Design review of a minibinder against an ABC transporter substrate-binding protein

The target is an ABC transporter substrate-binding protein from Pseudomonadota, possibly just one domain of it. The site is formed by several helices, strands and loops, and mixes hydrophobic, polar and charged side chains.

Target sequence: MKKTFSILALLALLMHQSLAAAYPDTHKRIRFVVGFPAGSTIDNVSRLILDDISARTGVVIVVDNKSGALGSIGAGEVARSQPDGYTLMPSSSATHSSGPFLSKAFQQYAAVDDFTQIARVVRFDVAVATSADSAYKDAKSLLKAAEKKPGAINSGYGSGTGRVAAAAFSRAAGIEVQAIPYKGQPAAIIDLIGGRIDFVAADIGALVSQIKAGKLNAVALMAPKRSTILPDVPTMEELGIKGVDLIAWIGIAGPAKLPQDVVDWWQTQLRETIGSAKIQDQLRTLGMEPDLSTGTDFRKFVQTQYTAWGEQTRHAGIEPE

Starting design, 63 residues: MSYVEKVKEKAKKVKKYLEERYDPKDIKVFPPSFDFEEGVVFMIPKKKGEYYALDLEEAAKLI

Predicted complex (target, then binder):
């Protein structure tokens, strides 16, 4: 009797502990803090992924748009949140790689150490584009003109990412350019089409409709492999230019020290979602490459990108503002 | 209809409305991209060489 009672008491205790420790608690909402406005790129990707997860699992996930300071306000709130799996965010190259070197607002958190990076879900390829009406139909003609008249080529930028990418391209190609600031990438692209500047570096999502309309040429892809969206655009390596390892990416993160069962649950759901042909097609329509990475590989990727963005920003002579 | 498809349909309606009021070649619509805080951006003529840059919600208010 005593041995049987002790075994039953132990089993009941183990069952009680298991039930109390199960993530996610179906009576709790998961708050997903998006540091950008509703309808933004990061918001669209987040909602696409989260709607699929909620539909399959029945878990209630609430998007909380907390815009401001280039996404650093929302990221700072998550960094200070409880590491219990009920406050998470879309992580990105903007908030966890480039932003810390472009704006002092990002000093409110340590971009690597204050977060648990669960998975990368997409990447964006960056391309160098010229006007379809310009003399610069390919990278060779652009680089030759820049060598002939150093400093005569104008590069437009309307974002921190665009500024660093254009500078990194120019440095890797060994050319001197004039960097022209714009209030946004769309304004720089309009002036590119109109011939006021000679090139822009931007993610292919910003370029693809103008390329298909015959208004722009993409002359170089700043990625290790050709794009499935723009397959005719050569990589930097194919052009004989050492690659620039600056990757725009979106992932999922939470505060530092998330429990492993929380991380495992999210990685399982994200693997299912990103593996779906429907979700992949929707992501590619947005100009995004589905690109799942998890675990040690992803954590190393985030650290490598943080370092690479910092080096390229410093080489461009850019100070945080 | 998915959230992304709803956003695309709303953007198409706004684009069509603007093209009825402006010269269509003067309207530029930029799809969501990584560097845009607002997602879809409508560039509408302000005066010679200048544009208003409106997000989807701002541009929808013109309807």
């Amino acid at each position: 009797m005593k041995k049987t009672f002790s075994i039953l008491a132990l089993l009941a205790l183990l069952m009680h502990q298991s039930l109390a420790a199960a993530y996610p608690d179906t009576h709790k909402r998961i708050r997903f803090v998006v540091g950008f406005p509703a309808g933004s790129t990061i918001d669209n990707v987040s909602r696409l992924i989260l709607d699929d997860i909620s539909a399959r699992t029945g878990v209630v996930i609430v998007v909380d748009n907390k815009s401001g300071a280039l996404g650093s306000i929302g990221a700072g709130e998550v960094a200070r949140s409880q590491p219990d799996g009920y406050t998470l965010m879309p992580s990105s190259s903007a908030t966890h790689s480039s932003g810390p070197f472009l704006s002092k607002a990002f000093q409110q958190y340590a971009a690597v150490d204050d977060f648990t990076q669960i998975a990368r879900v997409v990447r964006f390829d960056v391309a160098v584009a010229t006007s379809a009406d310009s003399a610069y139909k390919d990278a060779k003609s652009l680089l030759k003109a820049a060598e002939k008249k150093p400093g005569a080529i104008n590069s437009g930028y309307g974002s921190g990412t665009g500024r660093v990418a254009a500078a990194a391209f120019s440095r890797a190609a060994g050319i001197e350019v004039q960097a022209i600031p714009y209030k946004g990438q769309p304004a720089a692209i309009i002036d590119l089409i109109g011939g006021r500047i000679d090139f822009v570096a931007a993610d292919i999502g910003a370029l693809v409709s103008q390329i298909k309309a015959g208004k722009l040429n993409a002359v170089a892809l700043m990625a290790p492999k050709r794009s499935t969206i723009l397959p005719d655009v050569p990589t930097m390596e194919e052009l004989g230019i050492k690659g620039v390892d600056l990757i725009a990416w979106i992932g999922i993160a939470g505060p530092a020290k998330l429990p492993q069962d929380v991380v495992d649950w999210w990685q399982t759901q994200l693997r299912e979602t990103i593996g779906s042909a429907k979700i992949q097609d929707q992501l590619r329509t947005l100009g995004m490459e589905p690109d799942l990475s998890t675990g040690t590989d992803f954590r190393k990727f985030v650290q490598t990108q943080y370092t690479a963005w910092g080096e390229q920003t410093r080489h461009a002579g850019i100070e945080p503002e | 209809m998915s959230y992304v498809e709803k956003v695309k349909e709303k953007a198409k309606k706004v684009k069509k409305y603007l093209e009825e009021r402006y010269d269509p070649k003067d309207i530029k619509v930029f799809p969501p991209s990584f560097d845009f805080e607002e997602g879809v951006v409508f560039m509408i003529p302000k005066k010679k060489g200048e544009y208003y840059a409106l997000d989807l919600e701002e541009a929808a208010k013109l309807i």

All structures and outcomes here are computed, and none has been verified by experiment. Each round makes substitutions in the template, the best binder so far, and is compared with it.

Round 1 makes P32L, S33V and F34W in a binder loop. The starting design has no reliable pose, so the old residues have no known partners. Predicted binding is weaker. The variant is also poorly placed, leaving no contacts to explain the result, and the template stays.

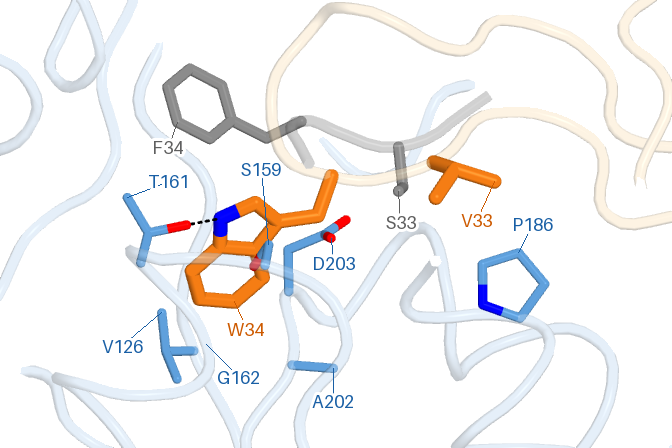
F34W and S33V with target Val126, Pro186 and Asp203; close-ups show old side chains in gray, new ones in orange and target residues in blue. Each close-up shows one of several predicted models, with close polar atoms joined by dashes; the text follows the consensus of the predictions, so the two can differ.

Round 2 makes K28Y in the binder's first strand, where the lysine likewise has no assignable contacts. This is predicted to strengthen binding greatly. The design now takes a defined pose, with Tyr28 against target Ile190. An aromatic ring probably covers that hydrophobic side chain better than a flexible, charged lysine can. K28Y enters the template.

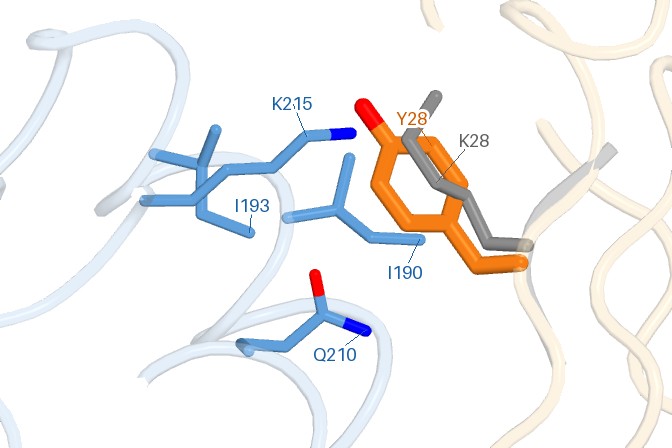
K28Y with target Ile190, Ile193, Gln210 and Lys215.

Round 3 combines K8Q, F34M and V40Y. Binder Lys8 and Val40 have no lasting contacts, while Phe34 rests against target Ser92, Ser93, Ala94, Phe124 and Ala248. Predicted binding is stronger. Met34 keeps Phe124 and Ala248, reaches target Ile42 and Ile250, and makes a backbone hydrogen bond to target Asp203. Binder Asp35 trades its bond to target Ser159 for bonds to Asp203, and binder Val29 gains a backbone bond to target Ser209. Gln8 and Tyr40 only graze the target, so a better hydrophobic fit at position 34 is a plausible, though not isolated, cause. All three are carried forward.

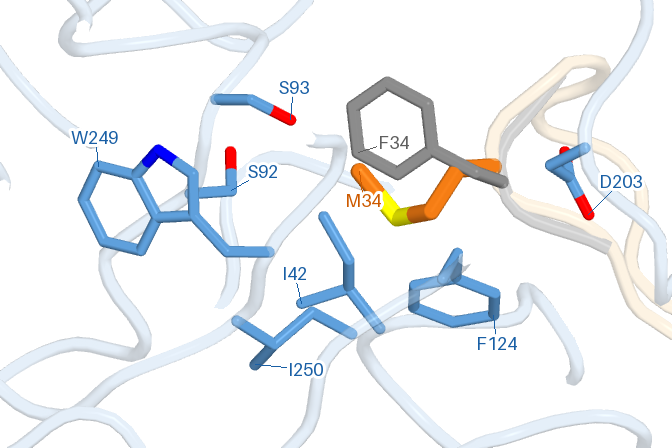
F34M with target Ile42, Phe124, Asp203 and Ile250.

Round 4 makes F30W, replacing a ring that lies on target Pro186, Ile189 and Ile190. The predicted effect is strongly negative. Trp30 keeps those partners and adds target Gln210, but its neighbors shift: binder Tyr28 leaves target Ile193, binder Met43 leaves target Ala187, and Val29 loses its backbone bond. The larger ring may push the strand out of position. The template keeps Phe30.

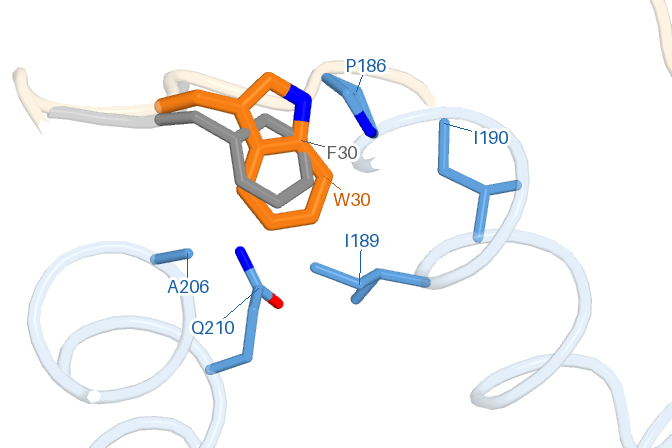
F30W with target Pro186, Ile189, Ile190 and Gln210.

Round 5 tries Q8H, M34L and F36W. Binder Gln8 brushes target Thr285 and Leu286, Met34 fills the pocket around target Phe124, and binder Phe36 contacts target Gln185, Pro186 and Ala206. Predicted binding is essentially unchanged. His8 makes no lasting contact and the Val29 bond is lost, but Leu34 keeps methionine's partners, adding target Trp249, and Trp36 keeps phenylalanine's. Both positions seem to tolerate similar side chains, although offsetting effects are possible. None is adopted.

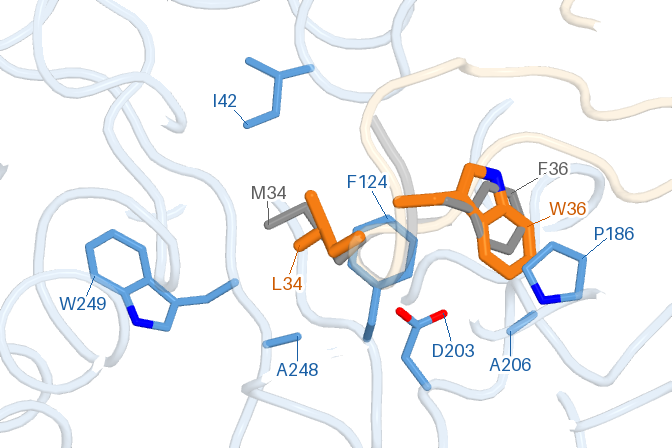
M34L and F36W with target Ile42, Phe124, Pro186 and Ala206.

Round 6 makes K15Q at a position in the binder's first helix with no steady target contact. The predicted effect is neutral. Gln15 also stays clear of the target, which probably explains the result, though binder Asp35 regains its bond to target Ser159. The template is unchanged.

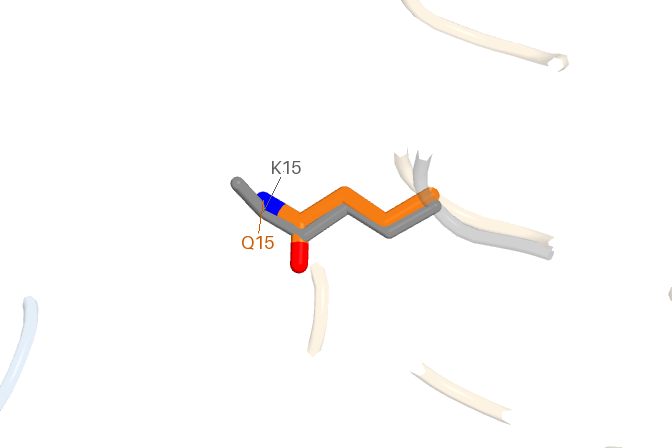
K15Q, with no target residue near enough to be drawn.

Round 7 combines F30L, M34G, D35G and E37Q. Binder Phe30 and Met34 occupy their hydrophobic sites, Asp35 has side-chain hydrogen bonds that include target Thr161 and Gln185, and Glu37 leans on the target's Phe36. The set is predicted to weaken binding greatly. Leu30 reaches only target Pro186, the glycines keep only backbone bonds to target Asp203, and Gln37 packs as before. Lost packing and a more flexible loop are likely causes, but their shares cannot be separated. The template stands.

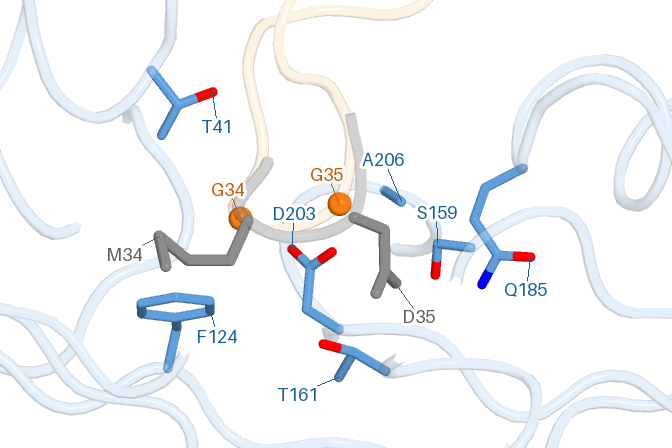
M34G and D35G with target Phe124, Thr161, Gln185 and Asp203.

Round 8 makes V4W, V7N, K15Q and V41I. Binder Val4 touches target Leu48, Val7 grazes target Asn44, Lys15 is free, and Val41 sits on target Pro186. The predicted effect is positive. Trp4 spreads across target Asn44, Val45, Leu48, Gln282, Leu283, Leu286 and Met288, and Asn7 hydrogen-bonds to Asn44. Ile41 stays on Pro186. Nearby, binder Tyr3 gains a bond to the backbone of target Gly39, and binder Glu5 a salt bridge with target Lys278. K15Q was neutral alone, so firmer seating of the helix through Trp4 and Asn7 is the likeliest explanation. All four join the template.

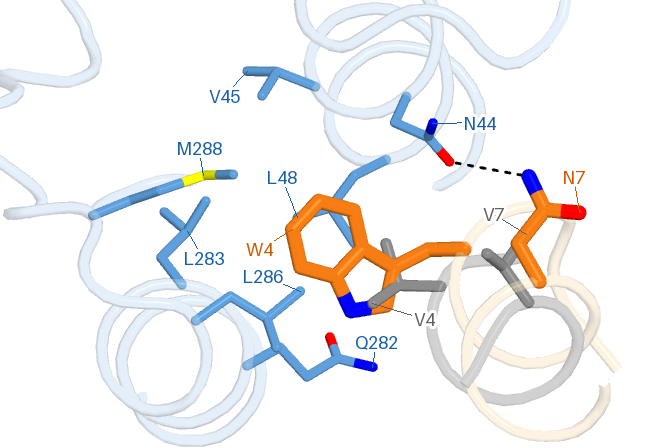
V4W and V7N with target Asn44, Leu48, Leu286 and Met288.

Round 9 makes S2R, where the serine only skims target Asp51. Predicted binding is weaker. Arg2 packs against Asp51 and forms a salt bridge with target Asp52, so the contacts do not explain the loss. An exposed ion pair may not repay the cost of ordering a long side chain. Ser2 stays.

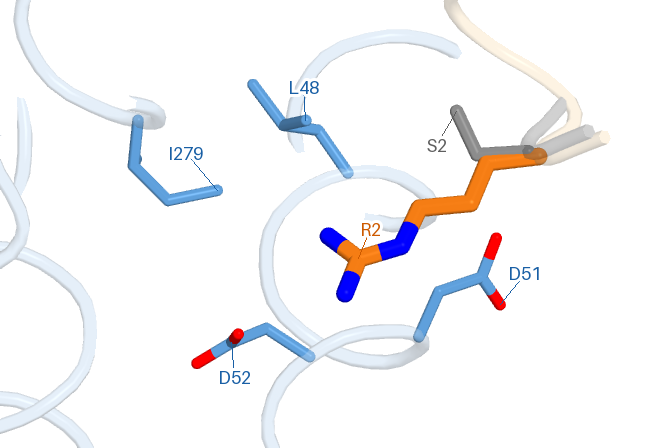
S2R with target Leu48, Asp51, Asp52 and Ile279.

Round 10 tries M34I, E38Q and G39S. Binder Met34 sits in its pocket, while binder Glu38 and Gly39 lightly touch target Gly39, Ser40 and Thr41. Predicted binding is much weaker. Gln38 gains a backbone bond with Thr41 and Ser39 packs against the target's Gly39, but Ile34 loses target Ile42, Ile250 and the backbone bond to Asp203. Isoleucine branches closer to the backbone than methionine or leucine and may fit the pocket poorly, though losing the loop's glycine could also matter. The set is discarded.

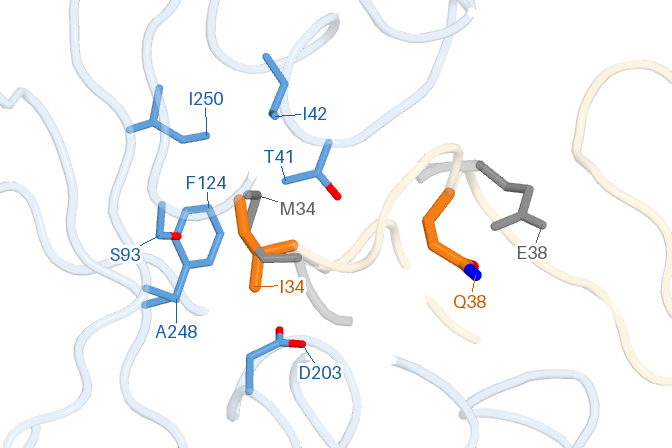
M34I and E38Q with target Thr41, Ile42, Phe124 and Ile250.

Round 11 combines Y3F, W4S and P32V. Binder Tyr3 hydrogen-bonds to target Gly39 and Asp43 and lies along Asn44 and Arg47, Trp4 covers its broad patch, and Pro32 contacts target Thr41 and Met288. The predicted effect is strongly negative. Phe3, lacking the hydroxyl, keeps only Arg47, Ser4 keeps only target Leu48, and Val32 trades Met288 for target Leu286. The helix probably loses much of its hold, and the template is retained.

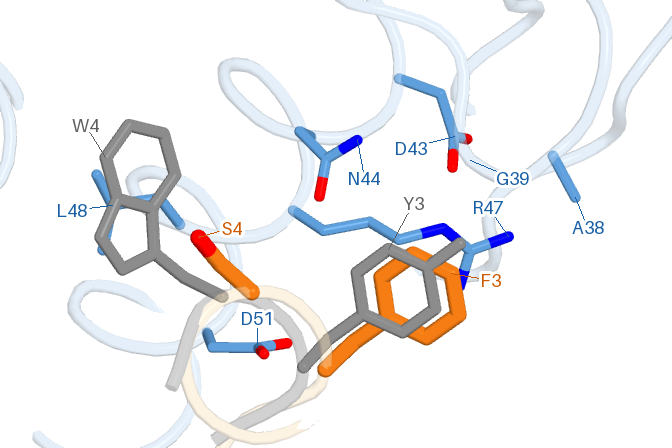
Y3F and W4S with target Asp43, Asn44, Arg47 and Leu48.

Round 12 makes E5P, Y28E, S33A and M34F. Binder Glu5 pairs with target Lys278 and Gln282, Tyr28 covers target Ile190 and Ile193, Ser33 hydrogen-bonds to target Thr41 and Asp203, and Met34 fills its pocket. These changes are predicted to weaken binding sharply. No reliable pose remains. Phe34 was compatible with a pose earlier, so suspicion falls more on a charge facing the isoleucines, a proline in the helix or the missing serine hydroxyl. None is kept.

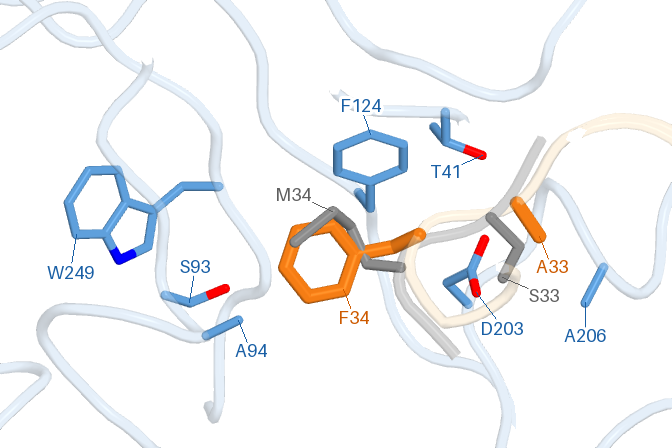
M34F and S33A with target Thr41, Phe124, Asp203 and Trp249.

Round 13 tries S2L, F30Q and P32F. Binder Ser2 is at the edge by target Asp51, Phe30 lies on the patch around target Ile189, and Pro32 meets target Thr41 and Met288. Predicted binding is far weaker, and the model cannot place the variant. A polar glutamine may suit the hydrophobic patch poorly, and replacing proline may reshape the loop, but neither is tested alone. The template holds.

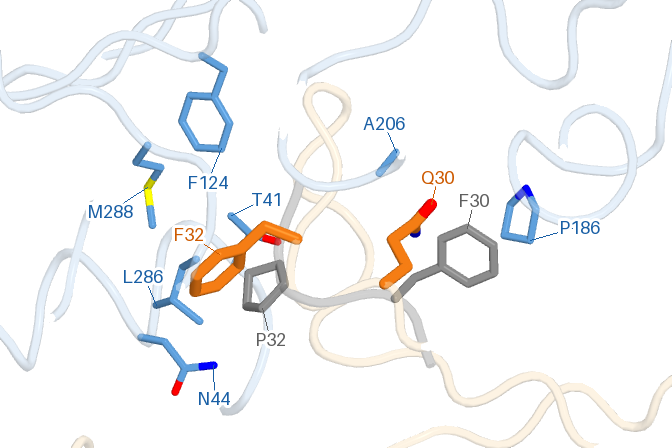
P32F and F30Q with target Thr41, Pro186, Leu286 and Met288.

Round 14 combines Y3D, Y28M, F30I and F36L. Binder Tyr3 bonds to target Gly39 and Asp43, while binder Tyr28, Phe30 and Phe36 together cover target Pro186, Ile189, Ile190, Ile193 and Ala206. The predicted effect is large and negative, again with no dependable pose. Smaller side chains probably cannot replace the rings' packing, and Asp3 would bring like charge toward target Asp43. The variant is dropped.

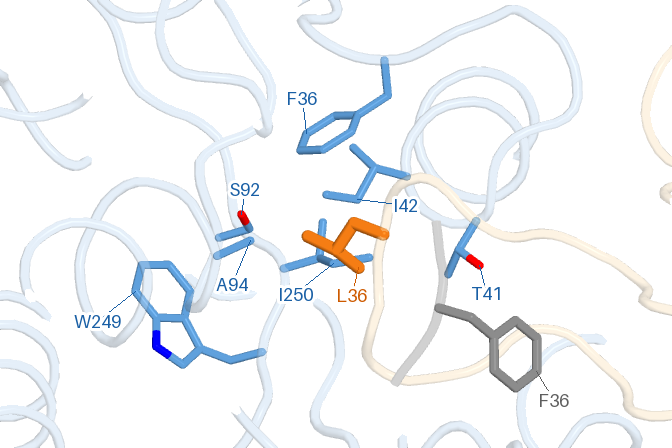
F36L, with the variant overlaid on the template's pose, beside target Phe36, Thr41, Ile42 and Trp249.

The best design is the round 8 template, carrying V4W, V7N, K8Q, K15Q, K28Y, F34M, V40Y and V41I. Its modelled interface is confident, and its predicted binding is much stronger than the starting design's.

Final design: MSYWEKNQEKAKKVQKYLEERYDPKDIYVFPPSMDFEEGYIFMIPKKKGEYYALDLEEAAKLI

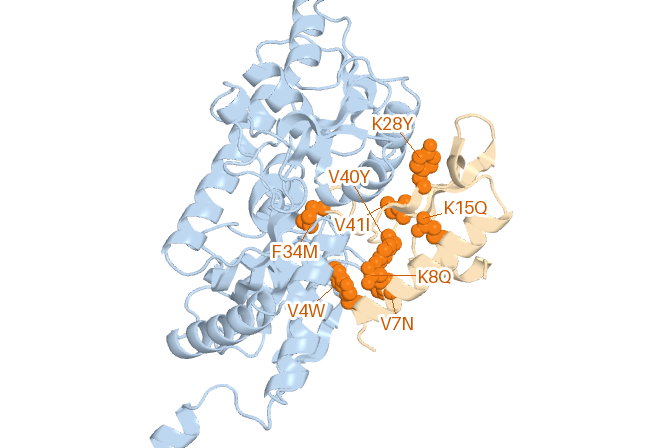
The whole complex, with the target pale blue, the binder pale orange and side chains that differ from the start as orange spheres.

The predictions favor a binder that covers three largely hydrophobic areas. Target Pro186, Ile189, Ile190 and Ile193 favor tyrosine at binder position 28 and phenylalanine at 30, the choices best supported by single substitutions. The pocket of target Ile42, Phe124, Ala248 and Ile250 favors methionine at 34, with leucine apparently tolerated. The surface around target Leu48, Leu286 and Met288 appears to favor tryptophan at 4.

Around these, the model supports an aromatic ring at binder position 36, proline at 32, and polar partners for the target's edges: Tyr3 for Asp43, Glu5 for Lys278, Asn7 for Asn44, Ser33 for Asp203 and Asp35 for Gln185. The predictions disfavor tryptophan at 30 and arginine at 2, even though both add contacts. On the less direct evidence of combined substitutions, they also disfavor glycine or isoleucine at 34, and smaller or more polar replacements for the aromatic anchors.